# Side-chain chemistry at an antibody interface with neogenin

The site on this fibronectin type-III domain of mouse neogenin mixes arginines, lysines and glutamates with small nonpolar residues and exposed loop backbone. Covering it strips water from charged and polar groups, so a binder has to offer them new partners while fitting the uneven surface between them. The binder here is an antibody Fv. Every structure and ranking below comes from prediction, and none has been checked by experiment.

Target sequence: APRDVVASLVSTRFIKLTWRTPASDPHGDNLTYSVFYTKEGVARERVENTSQPGEMQVTIQNLMPATVYIFKVMAQNKHGSGESSAPLRVETQPE

Starting Fv: VH: EVQLVQSGAEVKKPGASVKVSCKASGYTFTKYELHWVRQAPGQGLEWIGGIDPKWGTTVYRRKFQGRVTMTADTSTSTVYMELSSLRSEDTAVYYCARLTKENKYDVWGQGTLVTVSS VL: DVQVTQSPSSLSASVGDRVTITCRSSQSLLDIDGYNDLSWYLHKPGKAPQLLIYEASKRASGVPDRFSGSGSGTDFTLTISSLQPEDFATYYCMQTFFSPLTFGQGTKVEIK

Predicted structure:
């Protein structure tokens, strides 16, 4: 699982997440990542992927203000996906 | 044959607590959230909250925060809902329901009547 | 909190009648991917609720063809094309786009 998943910037309608490589692959140069997110209490997940191998950040846009989101990050390569991170709870700012 | 089987009816005094169980079978317990919904006599359905059994993370409707606790036991595939400081308006049938990724409650428990009376 | 309001609150109908129930949300339930997070449930006294329709218009497994759902955004409709004896019940819409999750107040369908 990706390590140290945090919200480095929190706005009213977007959240920037950063993380570190999984312990099993400390260099992670060939990894891409999927960020799954849902509104708290809702099961429908949306997915935002990193665009380039080795990127360990993503900005999630088009979020609602004053709303709690649950984020999980999963590393992957051409052979498959790893375990997702623990859920991270982040609330967007009110308008 | 996905099933949710709830514990039996309870009669409680005001101020007491009640703990209702919901045992899941027929699917991978940790892949779905379990939510609780109640219906008081003569009233509609009311969402209480839910739990993600994989991580033990919960969400509660604001009016119940501080009085409700949901837990999951993965070894027995069972979720519990405990409601404390019971009042007469907590008299209701309490249901557990499985929430899918399509945001639907596709399977429901049979319901547990909780009666709060003097 | 986002409210969903059903109309009518109750109705009387005969077997074979076409029944229409509406659900209006105070906020749009249409998500960016085109899903409407609105479902319909049937509930009889002493029984668990039963899912009929999800994502506004999709019929759940095992639900008869006479049940259909339509609508988008804020206005949704459940239609029973030919009411059967087992359809006398209370019907609820539920929105699952916003937390907290909320149900409509219910529509009781009674035999005339």
């Amino acid at each position: 699982a990706p390590r140290d998943v945090v919200a480095s910037l929190v706005s009213t309608r977007f959240i920037k997440l950063t993380w570190r490589t999984p312990a099993s692959d400390p260099h992670g140069d060939n990894l891409t990542y999927s960020v799954f997110y849902t509104k708290e209490g809702v099961a429908r997940e949306r997915v935002e992927n990193t665009s380039q191998p080795g990127e360990m950040q993503v900005t999630i846009q088009n979020l609602m203000p004053a709303t709690v989101y649950i984020f999980k990050v999963m590393a992957q390569n051409k052979h498959g996906s790893g375990e997702s991170s623990a859920p991270l709870r982040v609330e967007t700012q009110p308008e | 044959e996905v099933q949710l089987v709830q514990s039996g009816a309870e009669v409680k005094k005001p101020g007491a607590s009640v703990k209702v169980s919901c045992k899941a079978s027929g699917y991978t317990f940790t892949k779905y959230e379990l939510h609780w919904v109640r219906q008081a006599p003569g009233q509609g359905l009311e969402w209480i909250g839910g739990i993600d059994p994989k991580w033990g993370t919960t969400v509660y409707r604001r009016k119940f925060q501080g009085r409700v606790t949901m837990t999951a036991d993965t070894s027995t595939s069972t979720v519990y809902m405990e409601l404390s400081s019971l009042r007469s308006e907590d008299t209701a049938v309490y249901y557990c329901a499985r929430l899918t990724k399509e945001n639907k409650y596709d399977v429901w428990g049979q319901g547990t009547l909780v009666t709060v009376s003097s | 909190d986002v409210q969903v309001t059903q109309s009518p609150s109750s109705l009387s109908a005969s077997v074979g009648d076409r029944v229409t129930i509406t659900c209006r949300s105070s906020q749009s339930l249409l998500d960016i991917d085109g899903y409407n997070d609105l479902s319909w449930y049937l509930h009889k006294p002493g029984k668990a609720p039963q899912l009929l329709i999800y994502e506004a218009s999709k019929r759940a497994s095992g639900v008869p063809d006479r049940f259909s759902g339509s609508g988008s955004g804020t206005d949704f409709t459940l239609t029973i094309s030919s009411l059967q004896p087992e359809d006398f019940a209370t019907y609820y819409c539920m929105q699952t786009f916003f937390s907290p999750l909320t149900f409509g107040q219910g529509t009781k369908v009674e035999i005339k």

Numbering runs sequentially along each chain and follows no antibody scheme. Each candidate is made from the working design, the best so far, and compared with it.

## 1. Light-chain I32Y and T96L

Light-chain I32Y and T96L together leave predicted binding about the same. Light-chain Ile32 rests against target Arg46 and Asn62, which the larger tyrosine only grazes. Position 96 hardly reaches target Val42 as either threonine or leucine. The added bulk makes no closer contact, and neither mutation is kept.

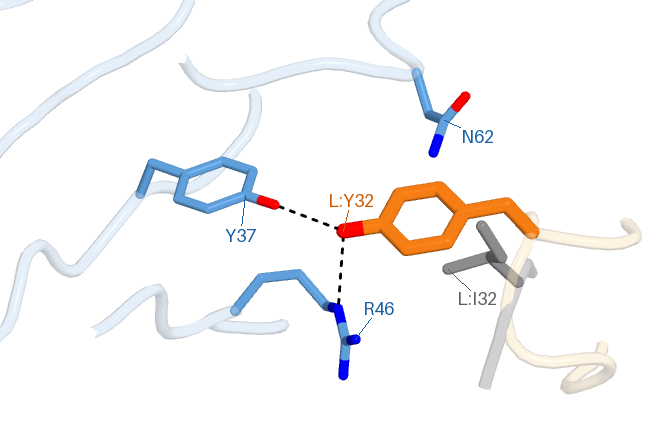
Light-chain I32Y beside target Tyr37, Arg46 and Asn62, with the old side chain gray, the new one orange and target residues blue. Each close-up shows one of several predicted models, with close polar atoms joined by dashes; the discussion ignores those that don't recur across predictions.

## 2. Heavy-chain T100G and light-chain L101R

With heavy-chain T100G and light-chain L101R, the candidate ranks far worse and is dropped. Heavy-chain Thr100 lightly touches target Ala43, and light-chain Leu101 brushes target Gly41 and Val42. The mutant has no reliable modelled pose, so any cause is an inference: glycine may loosen CDR-H3, or arginine may force a bulky charge against an uncharged stretch of loop.

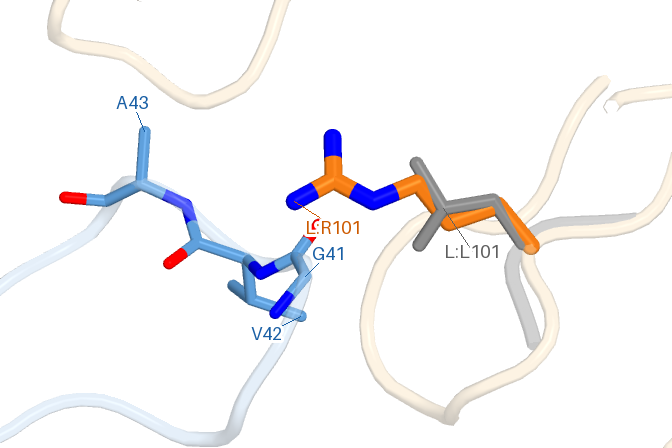
Light-chain L101R, laid onto the earlier design's pose, with target Gly41, Val42 and Ala43.

## 3. Heavy-chain D52T and light-chain Y35L

Heavy-chain D52T with light-chain Y35L sends computed binding sharply down. In the working design, heavy-chain Asp52 forms a salt bridge with target Lys72, and light-chain Tyr35 lies against target Arg44. Threonine lacks the charge, and leucine lacks the flat ring that suits an arginine. Either loss could matter, but the candidate cannot be placed with confidence. Both original residues stay.

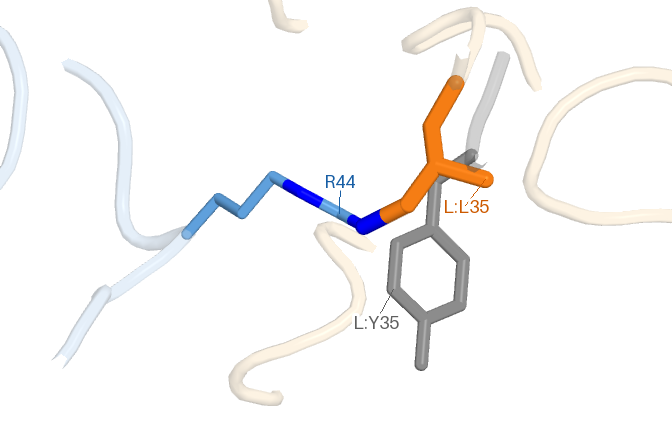
Light-chain Y35L next to target Arg44.

## 4. Heavy-chain H35T and N103F

The heavy-chain pair H35T and N103F gives a much poorer predicted binder. Heavy-chain His35 only skims target Gly41, whereas Asn103 on that chain hydrogen-bonds to the backbone of target Ala43 and Arg44 and leans on the latter. Phenylalanine's side chain cannot make those bonds, a plausible cause, although the new pose is uncertain and H35T may contribute. The pair is discarded.

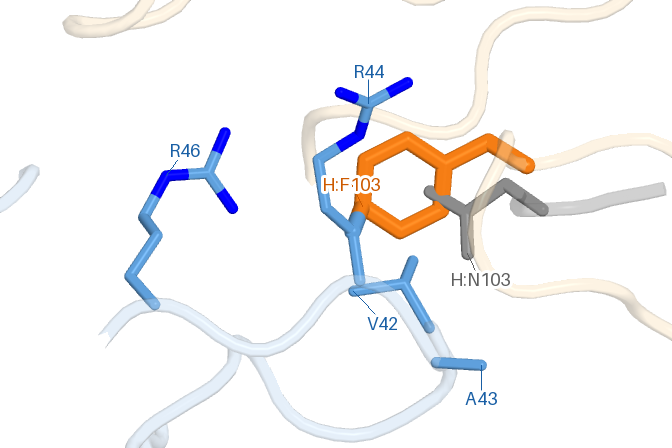
Heavy-chain N103F with target Val42, Ala43, Arg44 and Arg46.

## 5. Light-chain D37S and F98P

Carrying light-chain D37S and F98P, this candidate comes out far behind in the prediction. Light-chain Asp37 pairs with the charge of target Arg44, and light-chain Phe98 covers target Met64. Serine gives up the charge, while proline removes the aromatic ring and may bend CDR-L3. No dependable pose emerges to separate these explanations, and the working design stands.

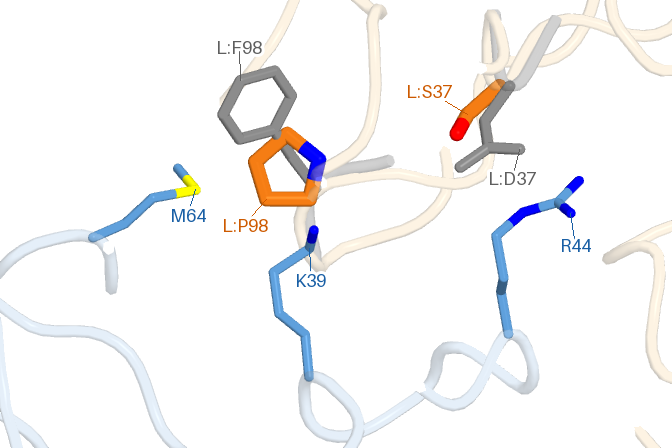
Light-chain F98P and D37S, overlaid on the earlier design's pose, with target Lys39, Arg44 and Met64.

## 6. Heavy-chain T58R and E102G

After heavy-chain T58R and E102G, predicted binding is much weaker. Heavy-chain Thr58 has only marginal contact with target Glu40, and heavy-chain Glu102 hydrogen-bonds through its backbone to target Arg44. Glycine retains the backbone atoms but may be too flexible to hold them in place, and the new arginine may also interfere. The prediction settles on no trustworthy arrangement, and neither mutation goes forward.

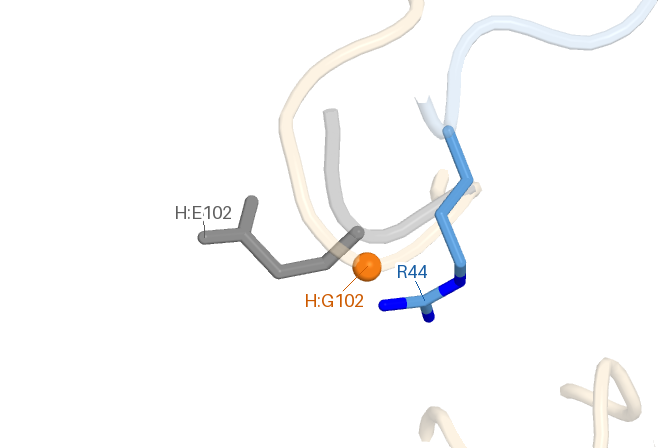
Heavy-chain E102G, laid onto the earlier design's pose, beside target Arg44.

## 7. Light-chain D37E and F97M

Light-chain D37E and F97M make a far better predicted binder. Light-chain Glu37 keeps the salt bridge to target Arg44 and, being longer than aspartate, also packs against it. Light-chain Met97 retains the backbone hydrogen bond to target Lys39 but loses phenylalanine's packing there.

Elsewhere, heavy-chain Leu99 and Asn103 close onto target Val42, and light-chain Asp33 onto target Arg46. The Fv seems to seat more snugly, though neither mutation can take the credit alone. Both enter the working design.

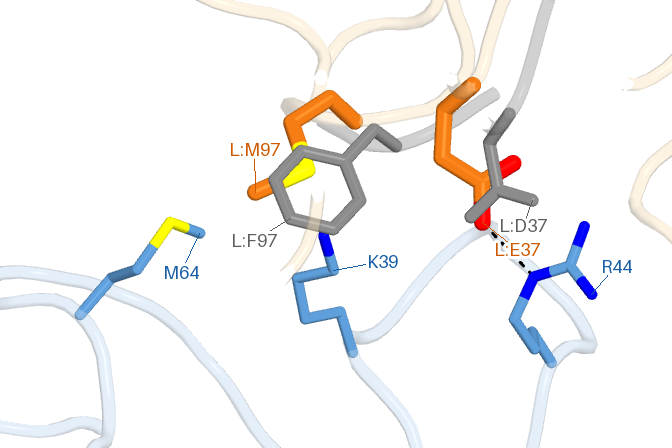
Light-chain F97M and D37E with target Lys39, Arg44 and Met64.

## 8. Light-chain F98I

With light-chain F98I alone, computed binding goes up. Where phenylalanine lies against target Met64, isoleucine only brushes Met64 and Thr67. However, light-chain Asp31 gains a salt bridge to target Lys39, and light-chain Ser99 a hydrogen bond to the backbone of target Glu40.

Some packing is lost: heavy-chain Asn103 with target Val42, and light-chain Ile32 and Asp33 with target Asn62 and Arg46, respectively. The smaller side chain may allow a shift whose polar gains outweigh these losses. F98I is carried forward.

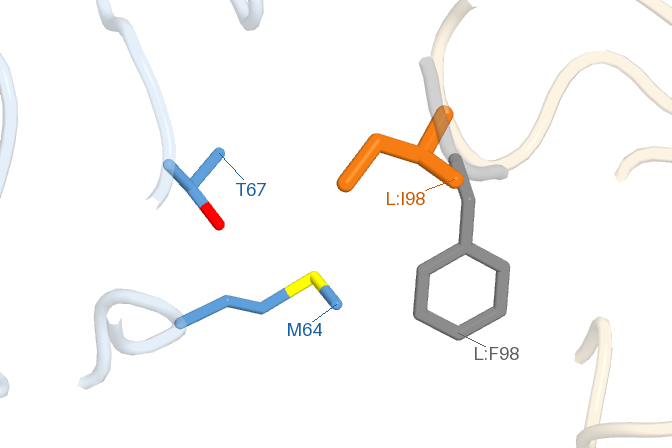
Light-chain F98I beside target Met64 and Thr67.

## 9. Heavy-chain T100N and light-chain L101Y

Combining heavy-chain T100N with light-chain L101Y puts the candidate far behind in the prediction. The original threonine just reaches target Ala43, and the leucine target Gly41 and Val42, while the mutant cannot be positioned reliably. As in candidate 2, such faint contacts do not explain the loss. One or both residues may support the shape of the binding loops, and both are retained.

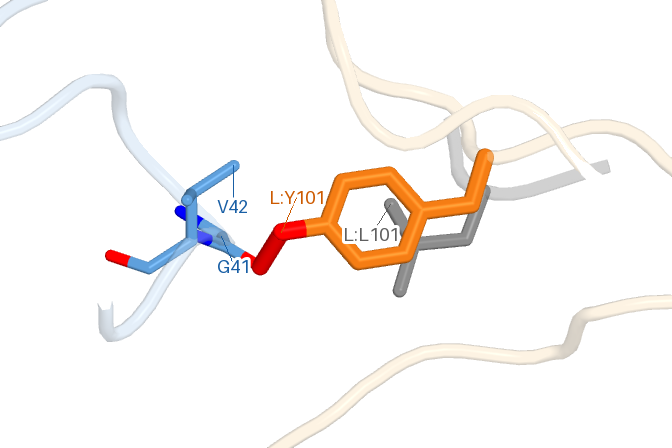
Light-chain L101Y near target Gly41 and Val42.

## 10. Heavy-chain E33Y and light-chain S99N

Heavy-chain E33Y plus light-chain S99N makes predicted binding stronger. Heavy-chain Glu33 hardly meets target Val42, whereas tyrosine settles against target Ala43. A ring plausibly suits this nonpolar patch better than a carboxylate. Light-chain Asn99 loses serine's hydrogen bond to the backbone of target Glu40 and only grazes that residue.

Meanwhile, light-chain Asp31 moves its salt bridge from target Lys39 to Arg44, and light-chain Ile32 and Asp33 regain their packing with target Asn62 and Arg46. Both mutations join the working design.

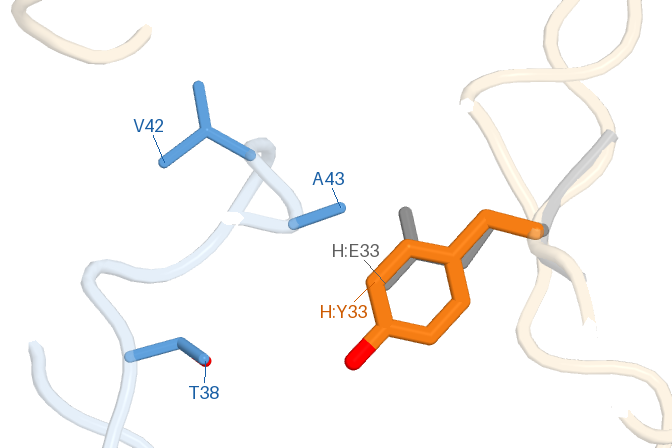
Heavy-chain E33Y with target Thr38, Val42 and Ala43.

## 11. Light-chain I98L

Light-chain I98L ranks about level with the working design. Light-chain Ile98 by now sits against target Met64, and leucine does the same. This nonpolar contact appears indifferent to where the side chain branches. Isoleucine stays.

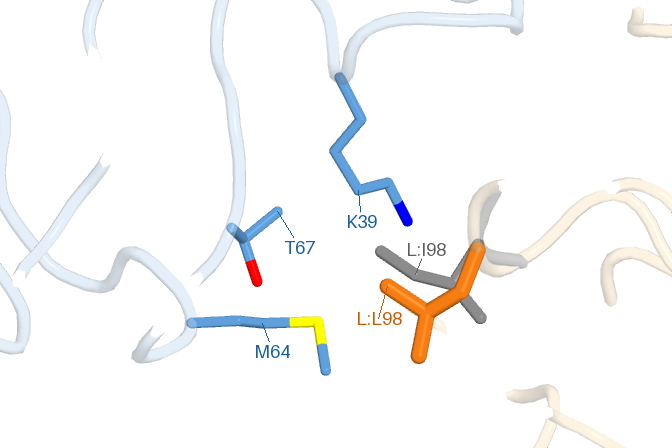
Light-chain I98L with target Lys39, Met64 and Thr67.

## 12. Light-chain I32V

With light-chain I32V, computed binding hardly moves. Valine, one carbon smaller, keeps isoleucine's contact with target Arg46 but loses that with target Asn62, which suggests the latter adds little. The mutation is not adopted.

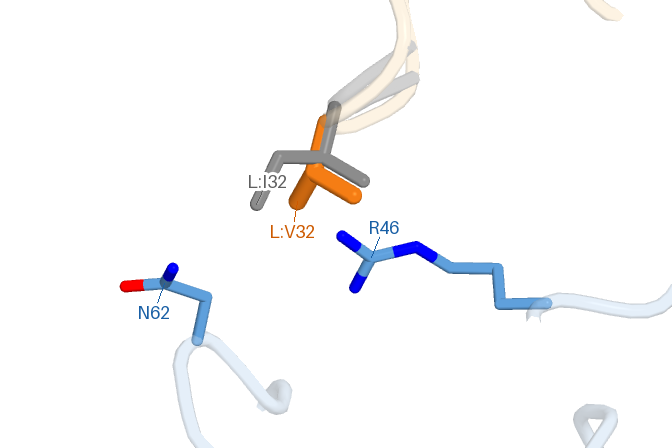
Light-chain I32V beside target Arg46 and Asn62.

## 13. Light-chain D31Y

Light-chain D31Y yields a poorer predicted binder. Tyrosine trades aspartate's salt bridge with target Arg44 for packing against target Lys39 and Arg46. Light-chain Asp33 also loses its salt bridge to Arg46, while heavy-chain Asn103 gains contact with target Val42. On this basic patch, charge pairing seems worth more than added packing, and light-chain Asp31 remains.

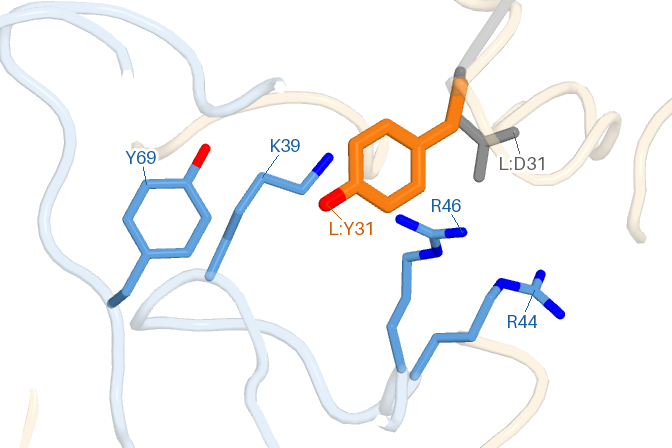
Light-chain D31Y among target Lys39, Arg44, Arg46 and Tyr69.

## 14. Heavy-chain V59R and light-chain I98T

The candidate bearing heavy-chain V59R and light-chain I98T ranks far worse. Heavy-chain Arg59 keeps valine's packing with target Glu40 and Gly41 and adds a salt bridge to Glu40, but it also approaches the like charge of target Arg89. Light-chain Thr98 gives up close contact with target Met64, merely skimming it and Lys39.

Heavy-chain His35 and light-chain Asn99 gain hydrogen bonds to the target backbone at Gly41 and Glu40, respectively, while light-chain Asp31 loses its bridge to target Arg44. Repulsion, poorer nonpolar contact and the lost bridge could each contribute. Neither mutation is kept.

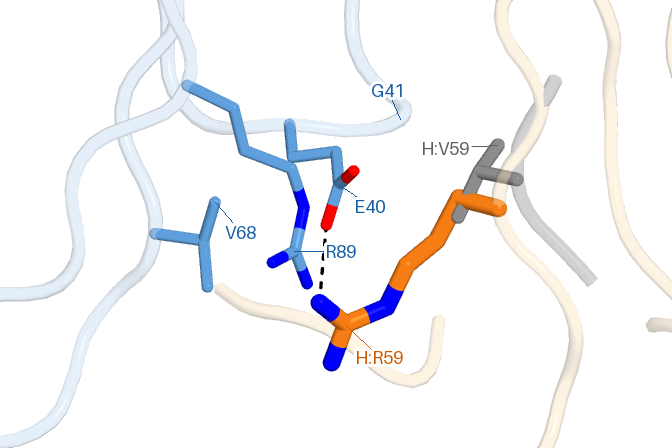
Heavy-chain V59R with target Glu40, Gly41, Val68 and Arg89.

## 15. Light-chain E37D and N99S

Light-chain E37D and N99S, both returns to starting residues, leave predicted binding essentially unchanged. Light-chain Asp37 bridges to target Arg44 as glutamate does, and light-chain Ser99 restores the hydrogen bond to the backbone of target Glu40. Packing against target Met64 passes from light-chain Ile98 to Met97.

This hints that F97M and E33Y matter more than their partners in candidates 7 and 10, although the two reversals could offset each other. The working design is unaltered.

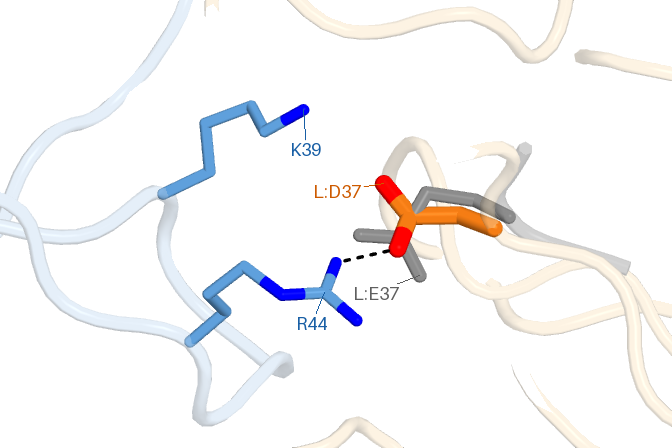
Light-chain E37D near target Lys39 and Arg44.

## 16. Light-chain Y35W and E55R

With light-chain Y35W and E55R, computed binding goes down. Tryptophan lies against target Arg44 as tyrosine does. Light-chain Glu55 both packs and forms a salt bridge with Arg44, whereas its replacement finds no lasting target contact.

Heavy-chain Glu102 loses its backbone bond to Arg44, and light-chain Ile32 and Asp33 lose packing with target Arg46. In exchange, heavy-chain Asn103 packs against target Val42 and Arg44, and light-chain Asp31 bridges to target Lys39. The charge reversal is the likelier cause, though it is not tested alone. Both mutations are set aside.

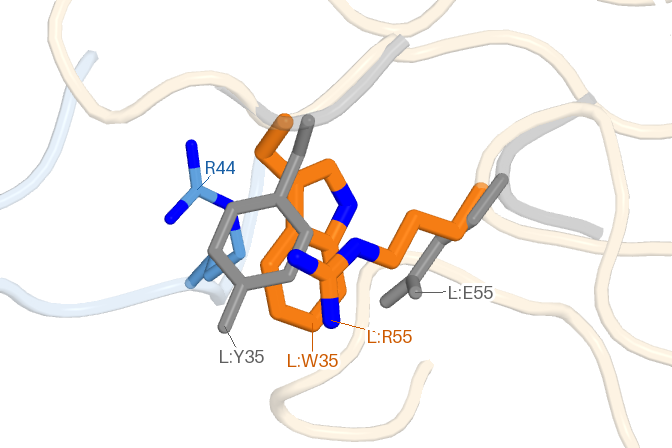
Light-chain Y35W and E55R around target Arg44.

## The final design

Candidate 10 is the best overall, ranking far better than the start, with a confidently predicted interface. It carries heavy-chain E33Y and light-chain D37E, F97M, F98I and S99N.

Final Fv: VH: EVQLVQSGAEVKKPGASVKVSCKASGYTFTKYYLHWVRQAPGQGLEWIGGIDPKWGTTVYRRKFQGRVTMTADTSTSTVYMELSSLRSEDTAVYYCARLTKENKYDVWGQGTLVTVSS VL: DVQVTQSPSSLSASVGDRVTITCRSSQSLLDIDGYNELSWYLHKPGKAPQLLIYEASKRASGVPDRFSGSGSGTDFTLTISSLQPEDFATYYCMQTMINPLTFGQGTKVEIK

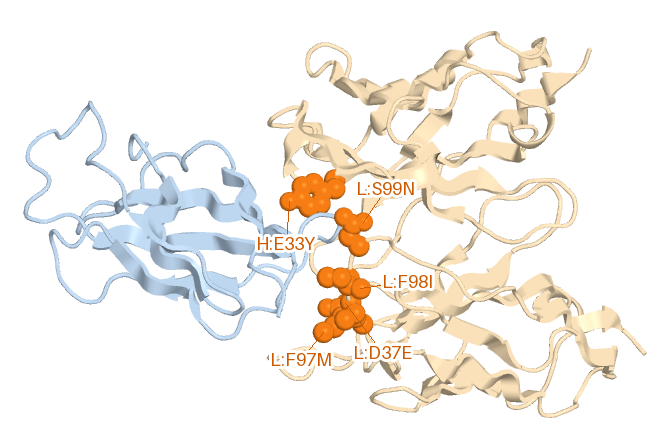
The whole final complex, with the target pale blue, the binder pale orange and side chains that differ from the start as orange spheres.

## What this target wants from a binder

The predictions favor an acidic, partly aromatic pocket around target Arg44. Light-chain Asp31, Glu55 and either acid at position 37 supply the charge, and light-chain Tyr35 supplies the ring. Further salt bridges join light-chain Asp33 to target Arg46, heavy-chain Asp52 to target Lys72, and heavy-chain Lys101 to target Glu45. The target backbone at Ala43 and Arg44 takes a small polar partner, heavy-chain Asn103, while the backbones of heavy-chain Glu102 and light-chain Met97 bond to target Arg44 and Lys39, respectively.

Around these polar contacts, the predictions favor well-fitted nonpolar and aromatic side chains. Heavy-chain Tyr33, Val59 and Leu99 cover the target loop from Glu40 to Ala43, and heavy-chain Trp55 covers target Ser85 to Pro87. On the light chain, isoleucine or leucine suits position 98 beside target Met64, and isoleucine or valine suffices at position 32.

The predictions argue against trading light-chain Asp31 for an aromatic ring. Paired mutations suggest, less firmly, avoiding lost or reversed acidic charges, a positive charge near target Arg89, glycine or proline substitutions in the CDR3 loops, and bulky replacements for heavy-chain Asn103 or light-chain Leu101.